The target was the C-CAP/cofactor C-like domain of Xenopus laevis TBCC domain-containing protein 1: PHTHRMVVMSQISKQTLAKSSKTLVDARVKIHRCSDCYIYLLSPLRSVTVEKCQNCTIILGPVQTVLHIQMCYNVKIIAVCQRLSLLSTTNCTFHILTPTRPLFYCGNQGAVLAPFHIRYSMLEDHMAQTGL

The starting design was a 70-residue helical minibinder: NMSLKEQLERIAELVKELKRNPGKAKEVKRQLAKLFHEMFASGYQYEAIDEAQAAGLSFKEIVRIYITGL

In silico complex, binder last:
């Protein structure tokens, strides 16, 4: 199977998107310049970067390495991940389960860490695939 | 109410009991799940996960207990 693929979702607005296809398995994902969206990527993922997004809710399958959020405003992220990394986020909420301490780089204001409450049927199987 | 110190000690005790007494695993996991929910809601997620890992649970086991009580 393909173990290293880049998936880019860019400049999407005012939409609800849901993907759980085989093409996302072990993918490096970038969600870029999206606004007013609900985004569901329910596959085991290698890494995720969310950049320059606003007013979005993003729900992810387990992220094997790093979930990095930068330059985002009013974004809610729900995930299990190995490492959470934040740079220059404003009023973002992170419903994250992670075995490590979150990394706060510079420029974050009003960041909230909140309890993880999402279940989907394949969550445990996807965690097994990522080694989490 | 239990203090943070008491909650962490309780986590360690429950994980030890889980290993020692497989026949009561269901009840022990239920108690552990309750404690995780209380601590996560109070802002002590990292401390609870760290203590459970130190006592011998994998992160995957911790998440399963937290989400399902199993």
């Amino acid at each position: 199977p393909h173990t290293h693929r880049m998936v880019v979702m860019s400049q999407i607005s005012k939409q609800t998107l849901a993907k759980s296809s085989k093409t996302l398995v072990d993918a490096r994902v970038k969600i870029h310049r999206c606004s007013d969206c609900y985004i569901y990527l329910l596959s085991p993922l290698r890494s995720v970067t969310v950049e320059k997004c606003q007013n979005c809710t993003i729900i992810l399958g387990p992220v094997q390495t790093v979930l990095h959020i930068q330059m985002c405003y009013n974004v809610k992220i729900i995930a299990v991940c190995q490492r959470l990394s934040l740079l220059s986020t404003t009023n973002c909420t992170f419903h994250i389960l992670t075995p490590t301490r979150p990394l706060f780089y510079c420029g974050n204001q009003g960041a909230v860490l909140a309890p993880f409450h999402i279940r989907y049927s394949m969550l445990e199987d996807h965690m097994a695939q990522t080694g989490l | 109410n239990m203090s943070l110190k008491e909650q962490l000690e309780r986590i360690a005790e429950l994980v030890k009991e889980l290993k020692r007494n497989p026949g009561k695993a269901k009840e022990v996991k239920r108690q552990l799940a309750k404690l995780f929910h209380e601590m996560f809601a109070s802002g002590y997620q990292y401390e609870a996960i760290d203590e459970a890992q130190a006592a011998g649970l994998s992160f995957k086991e911790i998440v399963r207990i937290y989400i399902t009580g199993l």

The site on the target took in a strand bearing I96 and L97, loops around T98 to P102 and P115 to R119, and a helix bearing L123, E124 and M127, followed by G131 and L132. At the start, binder residues F40, F59, V63 and Y66 gathered around target L97, while binder Y46 lay against target T100 and R101.

All structures and outcomes here were computed, and none was measured in an experiment.

## Trial 1: positions 45 and 66

For Q to V at position 45 with Y to I at position 66, the model returned greatly impaired binding compared with the starting design. Binder Q45 had hydrogen-bonded to the backbone of target I96, while Y66 had rested on target L97 and bonded to the backbone of F116. Valine and isoleucine side chains cannot form such bonds, which may have mattered, but the variant could not be placed reliably and neither substitution was tested alone. The starting design remained the current lead.

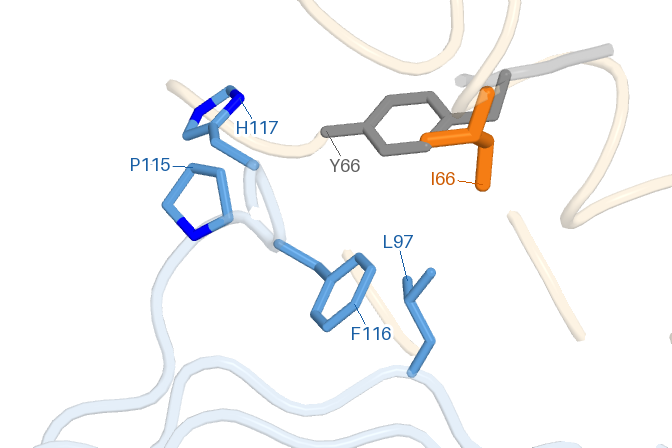
Y to I at binder position 66, with the old side chain in gray, the new one in orange, and target L97, P115, F116 and H117 in blue. Each close-up shows one of several predicted models, with close polar atoms joined by dashes; some don't hold up in repeat predictions, and the text doesn't count them.

## Trial 2: positions 45 and 64

In this binder, Q to Y at position 45 with R to P at position 64 left predicted binding about the same. Y45 kept the backbone bond to target I96, added one to T98, and lay along I96 to T98. P64 gave up a salt bridge to target E124 and only grazed it. Since proline also tends to disturb helices, a gain and a loss may have cancelled. Neither substitution was kept.

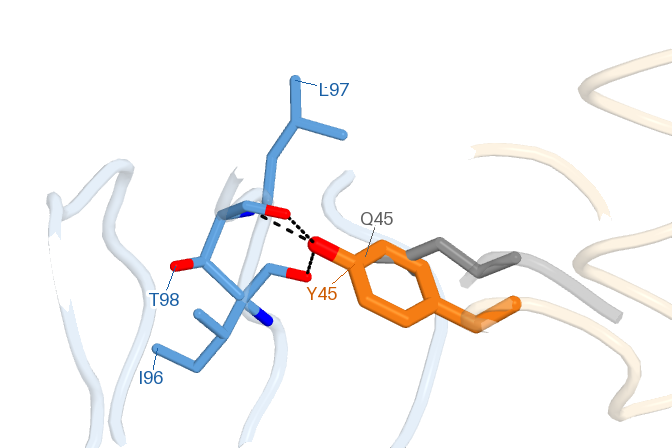
Q to Y at position 45, beside target I96, L97 and T98.

## Trial 3: positions 59 and 66

Per the model, F to H at position 59 with Y to W at position 66 probably lowered affinity by a wide margin. Binder F59 had sat among target V80, L97, T98, P99, M127 and L132, a largely hydrophobic patch likely to suit polar histidine poorly. Tryptophan at 66 added bulk and removed the hydroxyl. Either could have been responsible, and no dependable bound structure emerged. The pair was dropped.

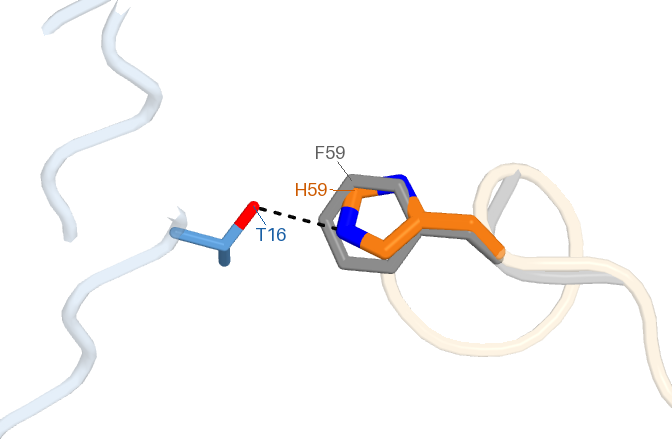
F to H at position 59, with the old binder laid onto the new pose and target T16 drawn.

## Trial 4: position 46

With Y to W at position 46, affinity in silico improved over the current lead. Tyrosine had touched target T100 and R101. Tryptophan spread across T98, R101, P102 and L113 and hydrogen-bonded to the backbone of T98 and T100, and neighbouring binder Q45 gained contacts with target L97 and T98. The larger ring plausibly covered this loop more fully. This variant became the current lead.

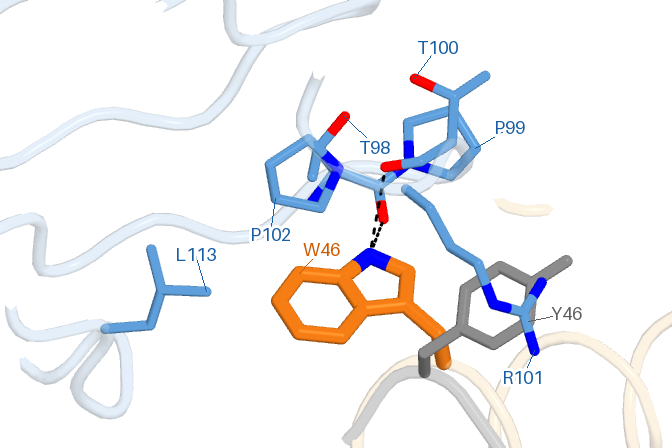
Y to W at position 46, with target T98 to P102 and L113.

## Trial 5: positions 45 and 63

The call for Q to M at position 45 with V to A at position 63 was that predicted binding went sharply up. M45 lost glutamine's backbone bonds but stayed against target L97, and A63 only brushed target L97 and M127, where valine had been seated. Meanwhile binder K60 reached target G131 and L132, and binder I67 reached L97. Methionine may have suited the leucine better, or alanine may have let its helix settle differently, but the credit could not be divided. Both were carried forward.

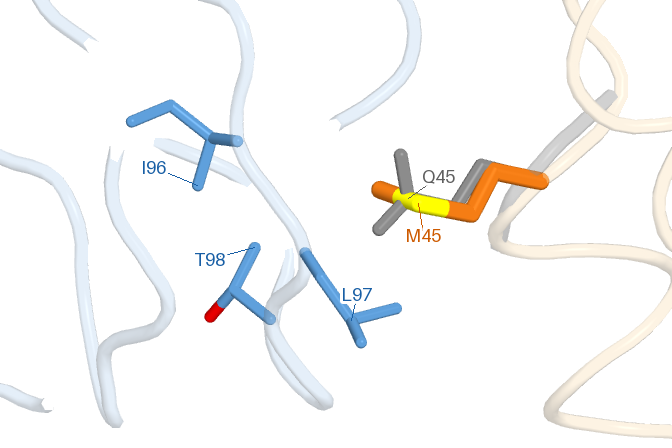
Q to M at position 45, beside target I96, L97 and T98.

## Trial 6: positions 46 and 53

With W to F at position 46 and Q to R at position 53, the variant was expected to bind about as tightly as the current lead. F46 lost the backbone bonds and the reach to target L113, yet still covered T98, T100, R101 and P102. R53 merely skimmed target P99. This suggested that an aromatic face supplied most of what position 46 needed in this background. Neither substitution was retained.

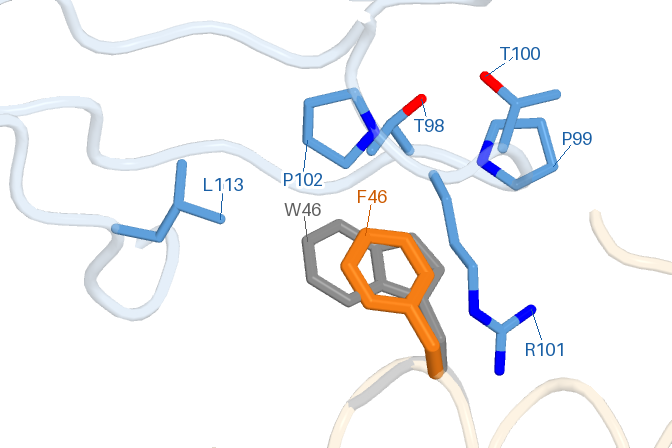
W to F at position 46, with target T98 to P102 and L113.

## Trial 7: position 53

For Q to R at position 53 alone, the model returned essentially unaltered binding. Glutamine had made no lasting contact, and arginine again just reached target P99. A new backbone hydrogen bond between binder I67 and target R119 brought no evident benefit, and the current lead stood.

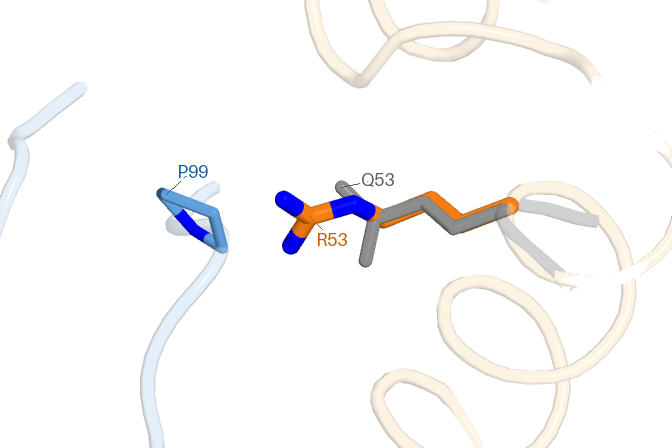
Q to R at position 53, near target P99.

## Trial 8: positions 46 and 60

In this binder, W to F at position 46 with K to S at position 60 slightly boosted predicted binding. F46 again held the target's T98 to P102 loop without tryptophan's hydrogen bonds. Where K60 had leaned on target G131 and L132, S60 hydrogen-bonded to the L132 backbone, and binder T68 came against target R119. A short hydroxyl side chain suits exposed backbone, though serine was not tested alone. Both substitutions entered the current lead.

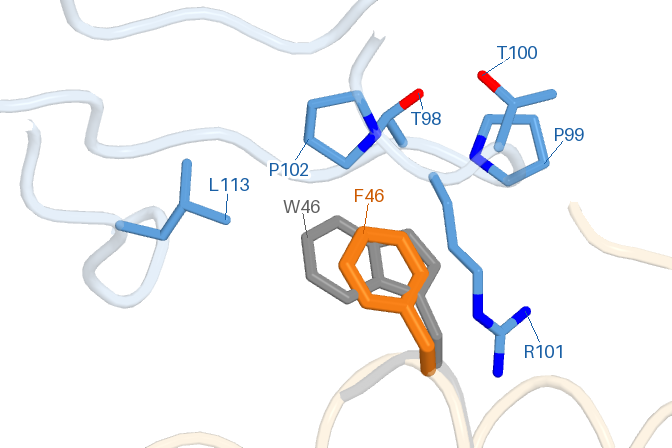
W to F at position 46, against target T98 to P102, with L113 also drawn.

## Trial 9: positions 20 and 61

Per the model, R to A at position 20 with E to Q at position 61 probably did not alter affinity. These positions, on the binder's first and fourth helices, had no persistent contact with the target before or after. Binder R64 and Y66 settled against target E124 and F116 respectively, to little apparent effect, and the pair was set aside.

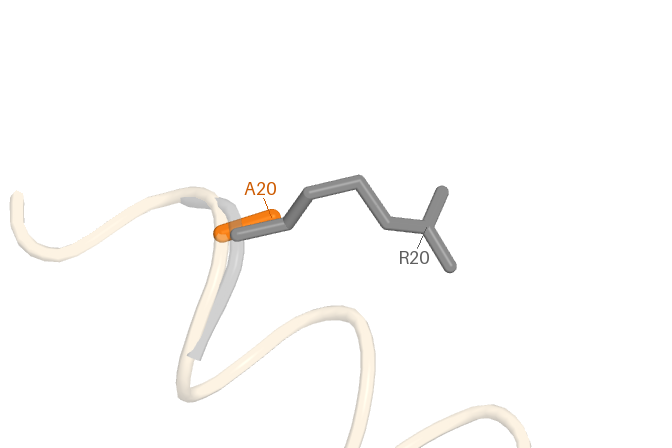
R to A at position 20, with no target residue close enough to draw.

## Trial 10: positions 60 and 70

With S to K at position 60 and L to K at position 70, computed affinity was on par with the current lead. K60 traded the backbone bond for packing against target L132, and the terminal position 70 stayed free of the target with either side chain. Serine at 60 therefore seemed a mild preference at most. The current lead kept S60 and L70.

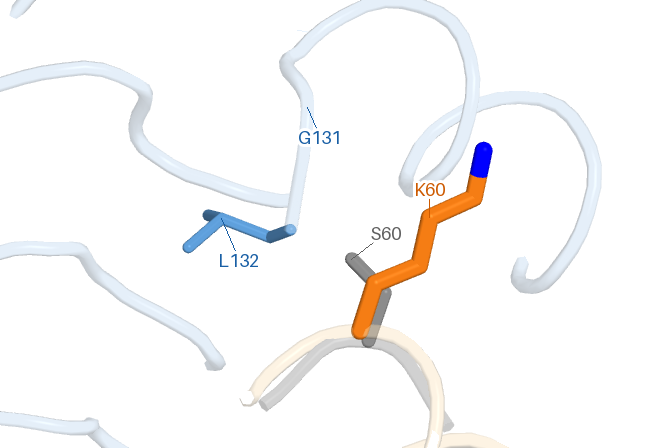
S to K at position 60, beside target G131 and L132.

## Trial 11: position 46

The call for F to E at position 46 was that predicted binding went far down. Glutamate formed a salt bridge with target R101 but lost T98, T100 and P102. Binder D50 also lost its own bridge to R101, and binder I67 and T68 came off target R119. Apparently one ion pair had simply replaced another, at the cost of the ring's broad packing. F46 stayed.

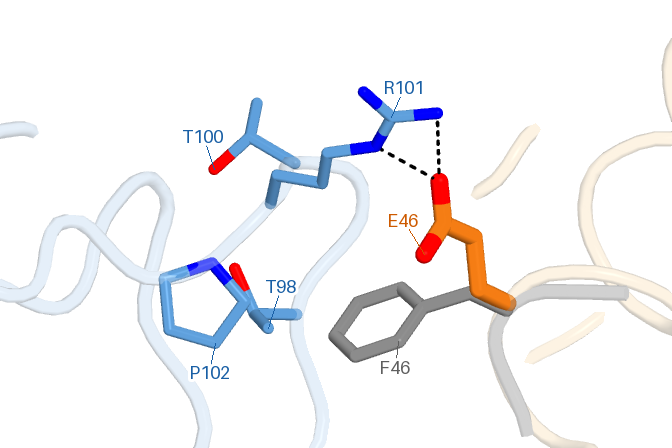
F to E at position 46, with target T98, T100, R101 and P102.

## Trial 12: positions 45 and 67

With M to W at position 45 and I to D at position 67, the variant was expected to bind far more weakly than the current lead. M45 had touched target L97, and I67 had nestled among target L97, F116, R119, L123 and M127. Burying aspartate there would probably be costly, and tryptophan may have crowded the strand. With no trustworthy placement of the variant, both explanations remained conjecture. Neither substitution was kept.

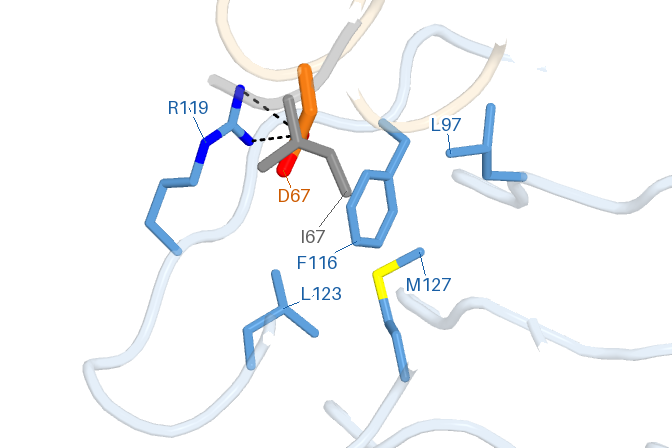
I to D at position 67, with target L97, F116, R119, L123 and M127.

## Trial 13: positions 46 and 67

For F to S at position 46 with I to R at position 67, the model returned severely impaired binding. S46 retained only target R101. R67 still touched target L123 and M127 and formed a salt bridge with E124, but it left L97 and F116 and brought its positive charge close to R119. Lost hydrophobic packing and charge repulsion were both plausible causes, and the pair was discarded.

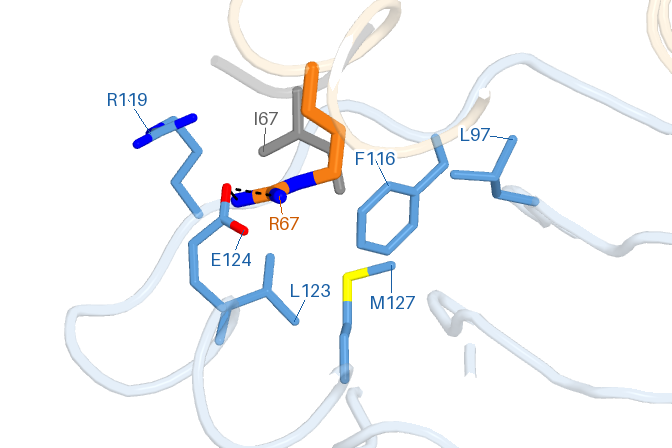
I to R at position 67, with target L97, F116, R119, L123, E124 and M127.

## Trial 14: position 51

In this binder, E to T at position 51 gave predicted binding a slight boost. Neither side chain at this third-helix position steadily touched the target, so direct contacts did not explain the gain. Elsewhere, binder Y66 and L70 came against target F116 and binder R64 against target E124, while binder T68 withdrew from target R119 and E124. The effect was presumably indirect, and T51 joined the current lead.

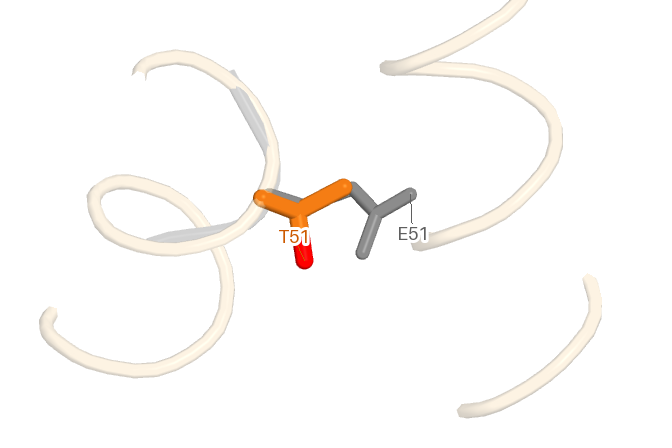
E to T at position 51, with no target residue near enough to show.

## Trial 15: positions 42 and 70

Per the model, S to E at position 42 with L to K at position 70 probably left affinity unchanged. Position 42, on the second helix, made no stable contact either way. K70 lost leucine's contacts with target F116 and H117, while binder R64 gained a salt bridge to target E124. The terminal contacts were perhaps dispensable, or else compensated. Neither substitution was adopted.

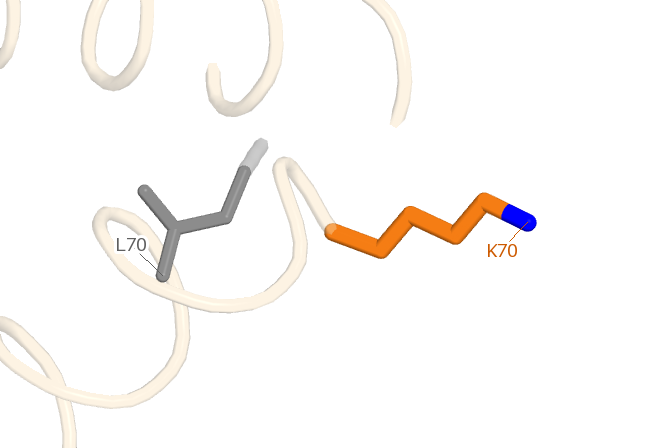
L to K at position 70, with the old binder laid onto the new pose and no target residue close enough to draw.

## The resulting design and its interface

The best design overall came from trial 14: NMSLKEQLERIAELVKELKRNPGKAKEVKRQLAKLFHEMFASGYMFEAIDTAQAAGLSFSEIARIYITGL

It differed from the start by M45, F46, T51, S60 and A63. Its predicted binding was far better, and its interface was modelled with confidence.

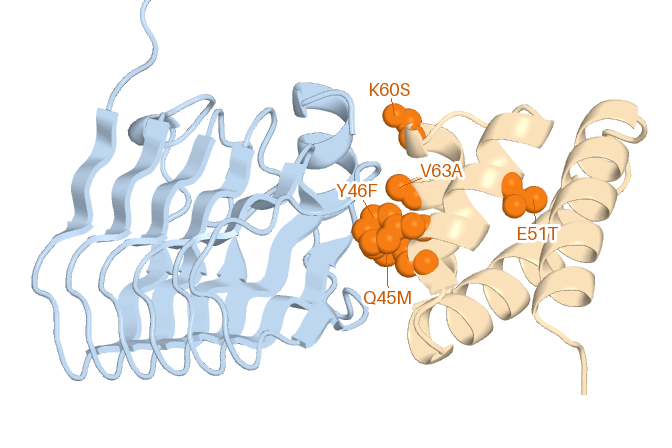
The whole final complex, with the target in pale blue, the binder in pale orange, and side chains that differ from the start as orange spheres.

The predictions favored a hydrophobic collar around target L97, formed by binder F40, M45, F59 and I67, with F59 extending to target P99 and L132, and I67 to target F116, L123 and M127. At binder position 46 they favored an aromatic ring, phenylalanine or tryptophan, across the target's T98 to P102 loop. The best design also kept Y66 bonded to the backbone of target F116, paired D50 with target R101, and had small residues at 60 and 63, though these features were never tested singly.

Substitutions at binder positions 20, 42, 53, 61 and 70 made little predicted difference. The clearest thing to avoid was trading the ring at 46 for a charge. Variants with serine at 46, histidine at 59, a replacement for Y66 or a charge at 67 also fared far worse, although each carried a second substitution. Where central hydrophobic packing was lost, new salt bridges did not rescue predicted binding.